# Substitutions in an antibody Fv against a virion structural protein

The target, a virion structural protein, presents strands and loops where polar and charged side chains mingle with aliphatic ones. An antibody Fv must bury some of this surface while replacing the hydrogen bonds its polar groups make with water. Structures here are modelled, and every verdict on binding is a prediction rather than a measurement.

Target sequence: MSDSFQKQLLSGSTSGIGIPINATTSGSANTIHTAHPTNLHECWIAFCNNSANDVLVTLAIGGTGSTNLIPLTIPAGRGLVPVINGLVYTGSVAIKAWAATTGAIVAYGFVNEIVTI

Starting Fv: VH: DVQLQESGPSLVKPSQTLSLTCSVTGDSSRFLGWSWIRKFPGNRLEYMGYVLYDEKASYNPSLKSRISITRDTSKNQYYLDLNSVTTEDTATYYCANAGGSYWGQGTLVTVSA VL: DIVLTQSPATLSVTPGNSVSLSCRASQSVKKYLHWYQQKSHESPRLLIKFASELHSGIPSRFSGSGSGTDFTLSINSVETEDFGMYFCQQNQKLPFTFGGGTKLEIK

Backbone model:
């Protein structure tokens, strides 16, 4: 009789450990999460910068065209920096990223899956 | 209080287009997508495809260029078009919401010369 | 395509006894495995969603378990209205697929 909410891991994660964003180009972008084909995925994602310098990271959501990109600079030394804050996706949308510096950025987060009728 | 009902021809000739309508009554405002499923003789079910609330559709590759699923929000109706049918398309056709909790009663379509 | 293999094809049971139906996926479907019942001349009826979550209005004698590739539908103390076909269905990966079904019949 009811909808359900189920927390789950980012699809790119094993056991909730961080997802390295080692790719430096859009063509090699790392997949952080792929939303379900028909259910809603409320995504919560943060980046950690393990290097000594600020790093530009580009999120690509549902493609790599100019309207799909979110560039952001992730500061060094700031722990988990929120980058997607409860935005909702479906239709198998992929959330991918690449970083200006390889080996610096790690993604963490979770998903609330919303199954509606 | 949501009901789905399939309508359309029960007999279609080979090479023609099978066109079915799913009419929805009641409050379906929370549905995220609408799907078509068919059941062949011998109890084999096939998920044909779906259309989402943003009108993007996805189809079973086995039906590929033959299938179209669309919606008319103003009429609360969803449509299946299956082109170039053969006798192997004879089946009972169901419409359902994407979550699978509501199904129409099904309509048997026979493809025969 | 992800192939769902259901076993046994037919299961004969005396009402009051318990049964388990198996569904095996050719690759992981995580928790995206759902169970449907279909009686003669009726539409499919959703029983269990996400492998183990009982759908609204379904009697508690139905339960599901499993994840990944191996799934089980259990019916505790089968009642006469439970006879019919049972299908598993995955919606992890396109195309979505159904299993071949298990017929539950009176012994």
């Amino acid at each position: 009789m009811s909808d359900s909410f189920q927390k789950q891991l980012l699809s790119g994660s094993t056991s909730g450990i961080g997802i390295p964003i080692n790719a430096t180009t859009s063509g090699s972008a790392n997949t952080i999460h792929t939303a379900h084909p028909t259910n809603l995925h409320e995504c919560w994602i943060a980046f950690c910068n393990n290097s000594a310098n600020d790093v530009l990271v580009t999120l690509a959501i549902g493609g790599t065209g100019s309207t799909n990109l979110i560039p952001l600079t992730i500061p060094a030394g700031r722990g988990l920096v929120p980058v997607i804050n409860g935005l909702v996706y479906t239709g198998s949308v992929a959330i991918k990223a690449w970083a200006a510096t390889t080996g610096a950025i790690v993604a963490y987060g979770f998903v609330n899956e919303i199954v509606t009728i | 209080d949501v009901q789905l009902q399939e309508s359309g021809p029960s007999l279609v000739k080979p090479s023609q287009t099978l066109s079915l309508t799913c009419s929805v009554t009641g409050d379906s405002s929370r549905f995220l997508g609408w799907s078509w499923i068919r059941k062949f003789p011998g109890n084999r079910l096939e998920y044909m495809g779906y259309v989402l609330y943003d009108e993007k559709a996805s189809y079973n590759p086995s039906l590929k260029s033959r299938i179209s699923i669309t919606r008319d929000t103003s009429k609360n109706q969803y449509y299946l078009d299956l082109n170039s049918v053969t006798t192997e398309d004879t089946a009972t056709y169901y419409c359902a919401n994407a979550g699978g909790s509501y199904w129409g009663q099904g309509t048997l379509v026979t493809v025969s010369a | 395509d992800i192939v769902l293999t259901q076993s046994p094809a037919t299961l004969s049971v005396t009402p009051g006894n318990s049964v388990s139906l198996s569904c095996r996926a050719s690759q992981s479907v995580k928790k995206y495995l759902h169970w449907y019942q279909q009686k003669s001349h009726e539409s499919p009826r959703l029983l269990i969603k996400f492998a183990s979550e009982l759908h609204s209005g379904i009697p508690s004698r139905f339960s599901g378990s499993g994840s990944g590739t191996d799934f089980t539908l259990s019916i505790n103390s089968v009642e006469t209205e439970d006879f019919g076909m049972y299908f598993c269905q995955q919606n992890q990966k396109l195309p979505f697929t159904f299993g071949g079904g298990t017929k539950l019949e009176i012994k």

Numbering is sequential along each chain, and antibody residues are marked VH or VL. The starting design, which has no dependable modelled pose, serves as the initial running best.

## Glutamine in place of VL Lys49, methionine in place of VL Ser56

These substitutions remove a framework charge and put a flexible, hydrophobic side chain in CDR-L2. Neither original residue has an assignable target partner. The candidate scores about level with the running best and is set aside, its pose still uncertain.

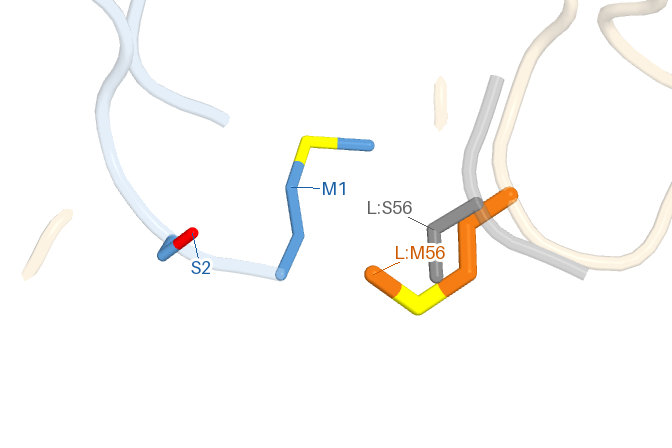
Methionine in place of VL Ser56, with target Met1 and Ser2; close-ups show old side chains in gray, new ones in orange and target residues in blue. The close-ups each come from a single predicted structure, whose polar contacts are dashed; a bond that most other predictions lack is treated as absent in the text.

## Tryptophan in place of VH Leu52, leucine in place of VL Glu53

CDR-H2 gains a bulky ring and CDR-L2 loses an acid, at positions without established contacts. The pair scores below the running best. The added hydrophobic surface brings no reliable docking.

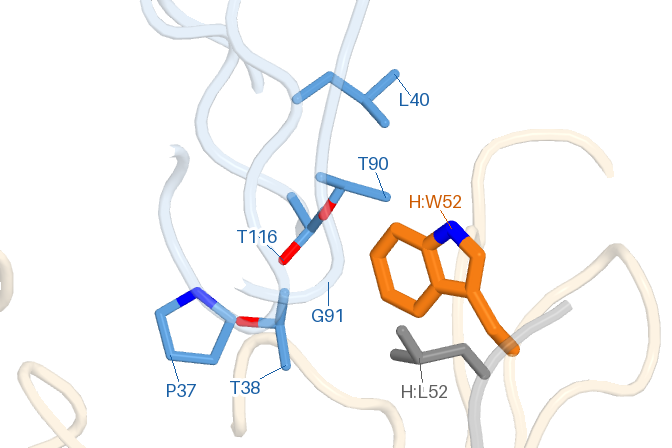
Tryptophan in place of VH Leu52, with target Pro37, Thr38, Leu40, Thr90, Gly91 and Thr116.

## Leucine in place of VH Tyr102 and of VL Phe96

Aromatic residues in CDR-H3 and CDR-L3, whose partners are unknown, become aliphatic. This candidate scores roughly even with the running best and is not kept. With both poses uncertain, the tie says little about either ring.

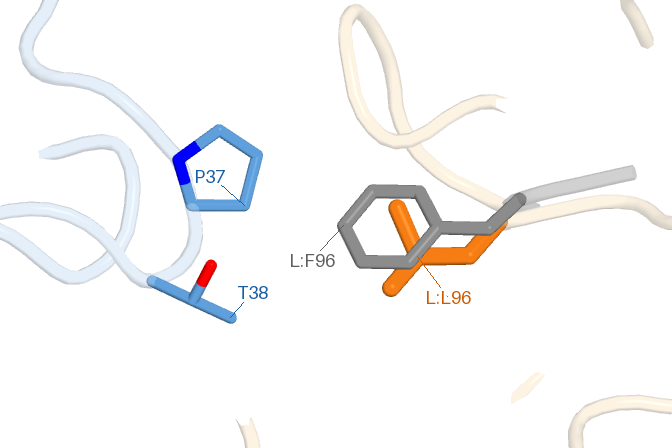
Leucine in place of VL Phe96, with target Pro37 and Thr38.

## Isoleucine, histidine, valine and aspartate in place of VH Arg30, Asn97, Ala98 and Tyr102

Respectively, these remove a positive charge from CDR-H1 and add an imidazole, a branched side chain and an acid to CDR-H3. The old contacts are undefined. Together they score below the running best, and no pose emerges to help apportion the loss.

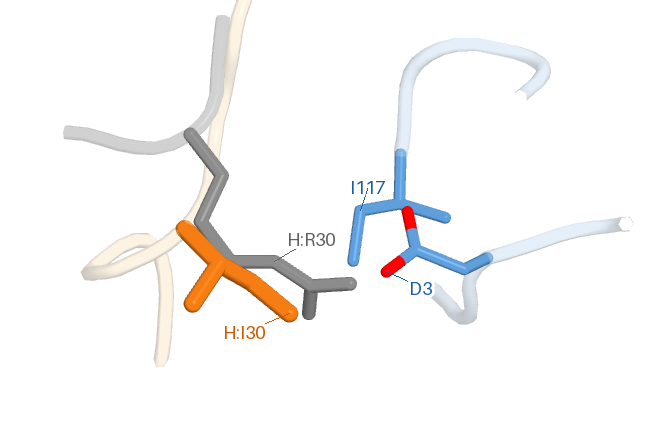
Isoleucine in place of VH Arg30, with target Asp3 and Ile117.

## Serine in place of VH Phe31, tryptophan in place of VL Tyr32

CDR-H1 gives up a ring, while CDR-L1 exchanges a phenol for a larger indole. Neither old ring has a known partner. The result scores below the running best. Either ring might matter, but the pose remains unresolved.

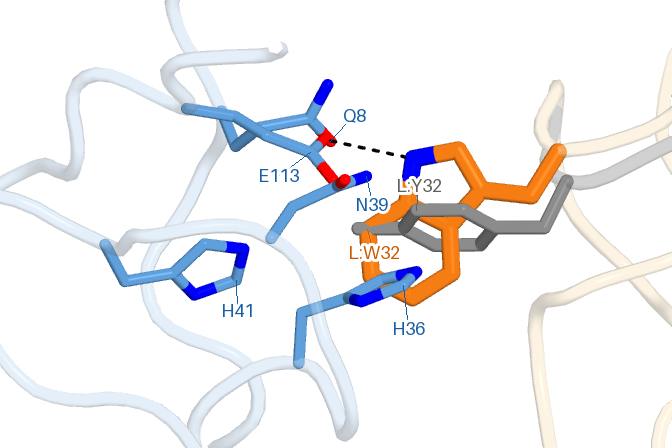
Tryptophan in place of VL Tyr32, with target Gln8, His36, Asn39, His41 and Glu113.

## Alanine in place of VH Ser101; threonine, glutamine and aspartate in place of VL Lys31, His55 and Asn91

CDR-H3 loses a hydroxyl, and changes across the VL loops make that chain more negative. None of the original residues can be placed against the target. The combination scores below the running best, with no trustworthy contacts to explain why.

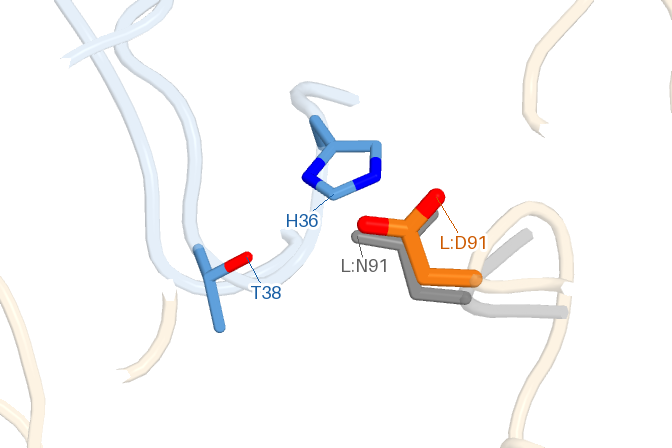
Aspartate in place of VL Asn91, with target His36 and Thr38.

## Threonine in place of VH Tyr53, serine in place of VL Asn91

Smaller, hydroxyl-bearing side chains enter CDR-H2 and CDR-L3, where contacts are undetermined. This candidate scores below the running best, and its docking stays too uncertain to interpret.

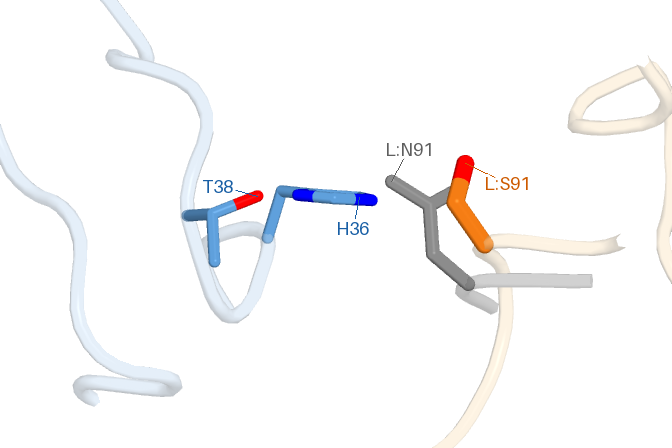
Serine in place of VL Asn91, with target His36 and Thr38.

## Aspartate in place of VH Leu52

A carboxylate replaces a CDR-H2 leucine with no identified partner. Alone, this substitution scores below the running best. Burying a charge can be costly, but without a settled pose that explanation is speculative.

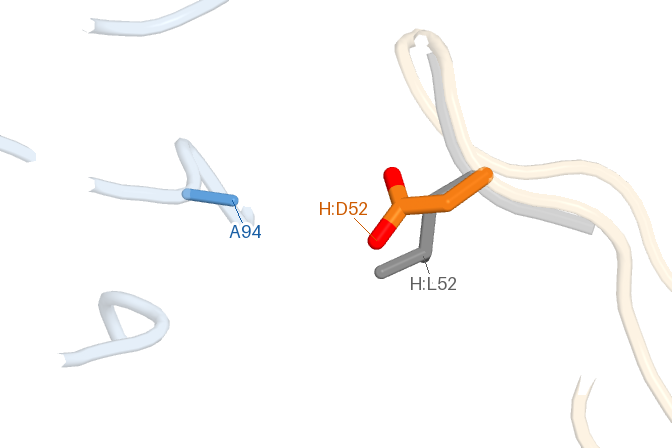
Aspartate in place of VH Leu52, with target Ala94 and the old binder laid onto the new pose.

## Aspartate in place of VH Tyr50, tryptophan in place of VL Gln92

CDR-H2 trades a ring for an acid, and CDR-L3 an amide for a ring. The earlier contacts are unknown. The candidate scores below the running best and offers no credible pose, so the start still stands.

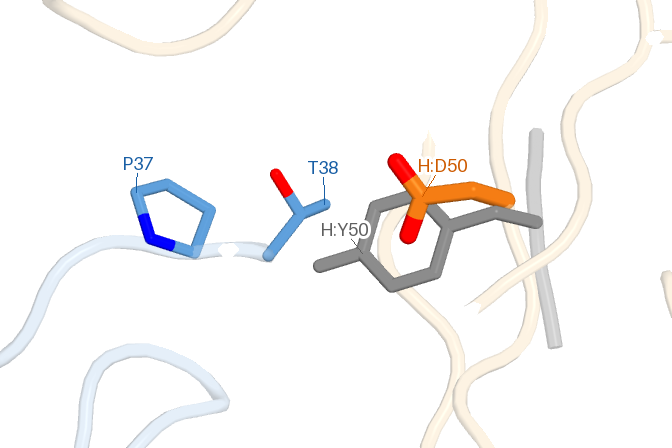
Aspartate in place of VH Tyr50, with target Pro37 and Thr38.

## Glutamine in place of VH Gly99

This CDR-H3 glycine has no side chain and no assignable contact. The candidate scores above the running best and replaces it.

A defined pose appears, with VH Gln99 grazing target Thr38, Asn39, Val115 and Thr116. The substitution is isolated, so the gain belongs to it. Because its contacts are light, glutamine may help partly by restricting a loop that glycine leaves flexible.

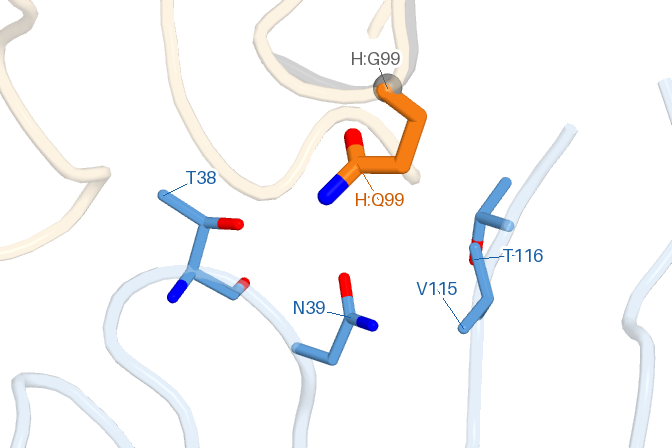
Glutamine in place of VH Gly99, with target Thr38, Asn39, Val115 and Thr116.

## Leucine in place of VH Ala98, aspartate in place of VL Asn91

VH Ala98 in CDR-H3 rests against target Thr38, and VL Asn91 in CDR-L3 makes a backbone hydrogen bond to target His36. The pair scores below the running best and is dropped.

The pose becomes uncertain again. Extra bulk or charge beside this target loop may unsettle the fit in this background, although the two effects cannot be separated.

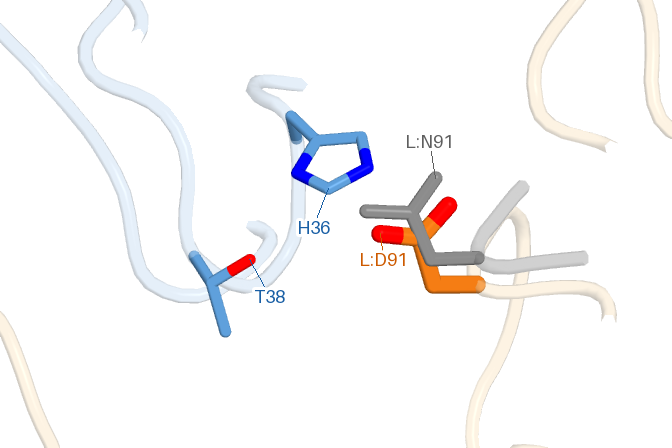
Aspartate in place of VL Asn91, with target His36 and Thr38.

## Tyrosine in place of VH Lys56, serine in place of VL Lys31

VH Lys56 in CDR-H2 hydrogen-bonds to the backbone of target Gly91. VL Lys31 in CDR-L1 lies against target Gln6 and hydrogen-bonds to it. The candidate scores about the same as the running best, which stays.

The tyrosine leans on target Gly91, while the short serine makes no lasting contact. Either the new packing offsets the lost bonds, or those bonds contribute little.

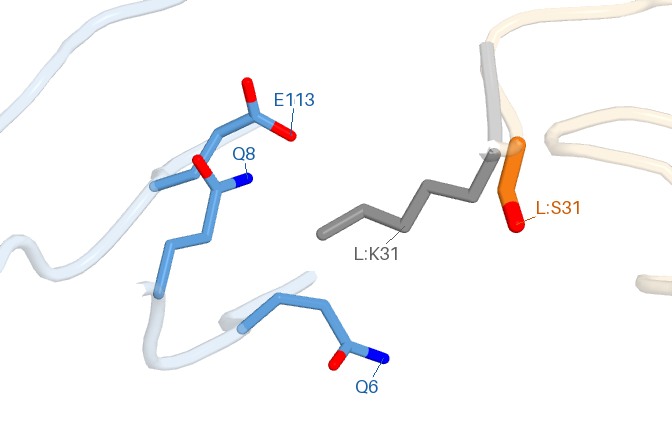
Serine in place of VL Lys31, with target Gln6, Gln8 and Glu113.

## Arginine, alanine and leucine in place of VH Leu32, Ser58 and Ala98; aspartate in place of VL Asn91

VH Leu32 in CDR-H1 contacts target Leu40, while VH Ser58 in CDR-H2 has no steady partner. VH Ala98 and VL Asn91 meet target Thr38 and His36 as before. This candidate scores far above the running best, and all four substitutions carry forward.

VH Arg32 keeps the contact with target Leu40 and adds a hydrogen bond to the backbone of target Thr38. Arginine suits such a spot, having a hydrocarbon stem for packing and a tip that donates hydrogen bonds. VH Leu98 and VL Asp91 retain their predecessors' contacts, and VH Ala58 finds no partner.

Since the leucine and aspartate score below the running best as a pair, the reversal depends on VH Arg32, VH Ala58 or both. The new bond makes arginine the likelier cause, but no candidate isolates it.

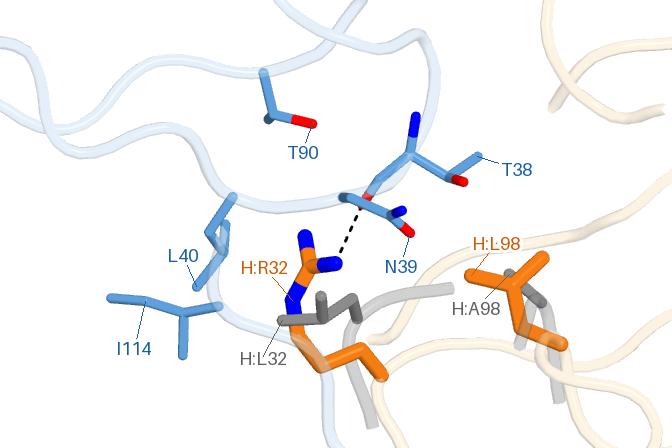
Arginine and leucine in place of VH Leu32 and Ala98, with target Thr38, Asn39, Leu40, Thr90 and Ile114.

## Glutamate, valine and lysine in place of VH Asp27, Tyr50 and Ser101; aspartate in place of VL Phe96

VH Asp27 in CDR-H1 brushes target Met1, and VH Ser101 in CDR-H3 meets target Ile117. VH Tyr50 in CDR-H2 covers target Thr38, while VL Phe96 in CDR-L3 covers target Pro37 and Thr38. The set scores far below the running best and is discarded.

Among the new residues only VH Lys101 holds its contact. Losing both rings from the target loop is a plausible cause, since valine has less reach and aspartate is a poor partner for proline. The other substitutions may share the blame.

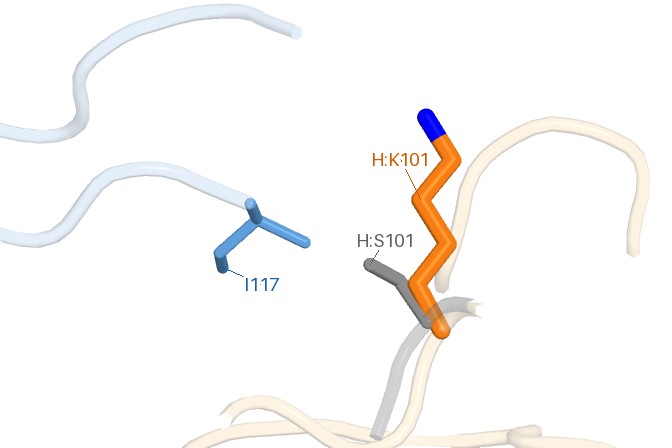
Lysine in place of VH Ser101, with target Ile117.

## Asparagine in place of VH Tyr53, threonine in place of VL Glu53

VH Tyr53 in CDR-H2 has no persistent contact, whereas VL Glu53 in CDR-L2 hydrogen-bonds to target Gln6. The candidate scores above the running best and succeeds it.

The asparagine remains without a partner, and the threonine only skims target Gln6. A hydrogen bond is lost, so the contacts do not explain the gain.

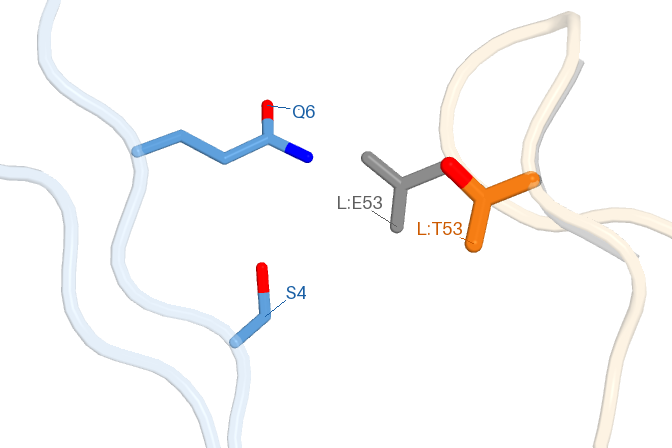
Threonine in place of VL Glu53, with target Ser4 and Gln6.

## What the target asks of a binder

The best design overall scores far above the start and has a confidently modelled interface. It carries VH Arg32, Asn53, Ala58, Leu98 and Gln99, with VL Thr53 and Asp91.

Final Fv: VH: DVQLQESGPSLVKPSQTLSLTCSVTGDSSRFRGWSWIRKFPGNRLEYMGYVLNDEKAAYNPSLKSRISITRDTSKNQYYLDLNSVTTEDTATYYCANLQGSYWGQGTLVTVSA VL: DIVLTQSPATLSVTPGNSVSLSCRASQSVKKYLHWYQQKSHESPRLLIKFASTLHSGIPSRFSGSGSGTDFTLSINSVETEDFGMYFCQQDQKLPFTFGGGTKLEIK

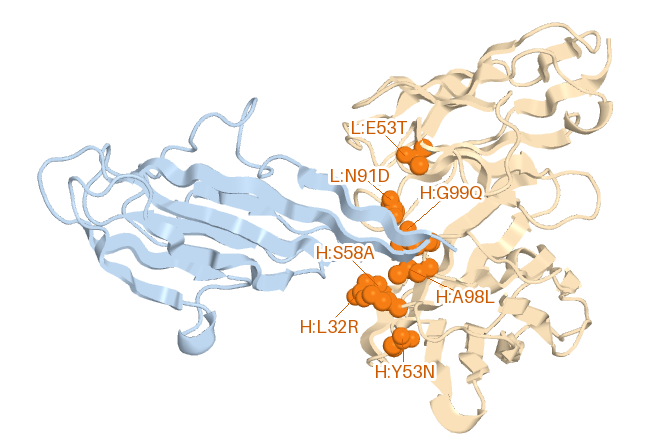
The final complex, with the target pale blue, the binder pale orange and side chains that differ from the start as orange spheres.

The predictions favor nonpolar cover for target Pro37 and Thr38, supplied by aromatic VH Tyr50 and VL Phe96 and aliphatic VH Leu98 and VL Leu94. Hydrogen bonds surround this patch: VH Arg32 to the backbone of target Thr38, VH Gln99 to target Asn39, and the backbone bond between VL Asp91 and target His36.

On the neighboring strands, VL Tyr32 hydrogen-bonds to target Gln8 and Glu113. Target Val115 is covered by VL Phe50 and VH Gln99, and target Ile117 by VH Gln99, VH Ser101 and VL Lys49. At the target's N-terminus, VH Arg30 forms a salt bridge with Asp3 and joins VH Phe31 against Met1. These roles come from the model, and most are not tested singly.

For predicted binding, the preference is for long side chains that both pack and donate hydrogen bonds at VH 32 and 99, and for retained rings at VH 50 and VL 96. The choices to avoid are glycine at VH 99, small or acidic replacements for those rings, and VH Leu98 with VL Asp91 in the absence of their accompanying substitutions.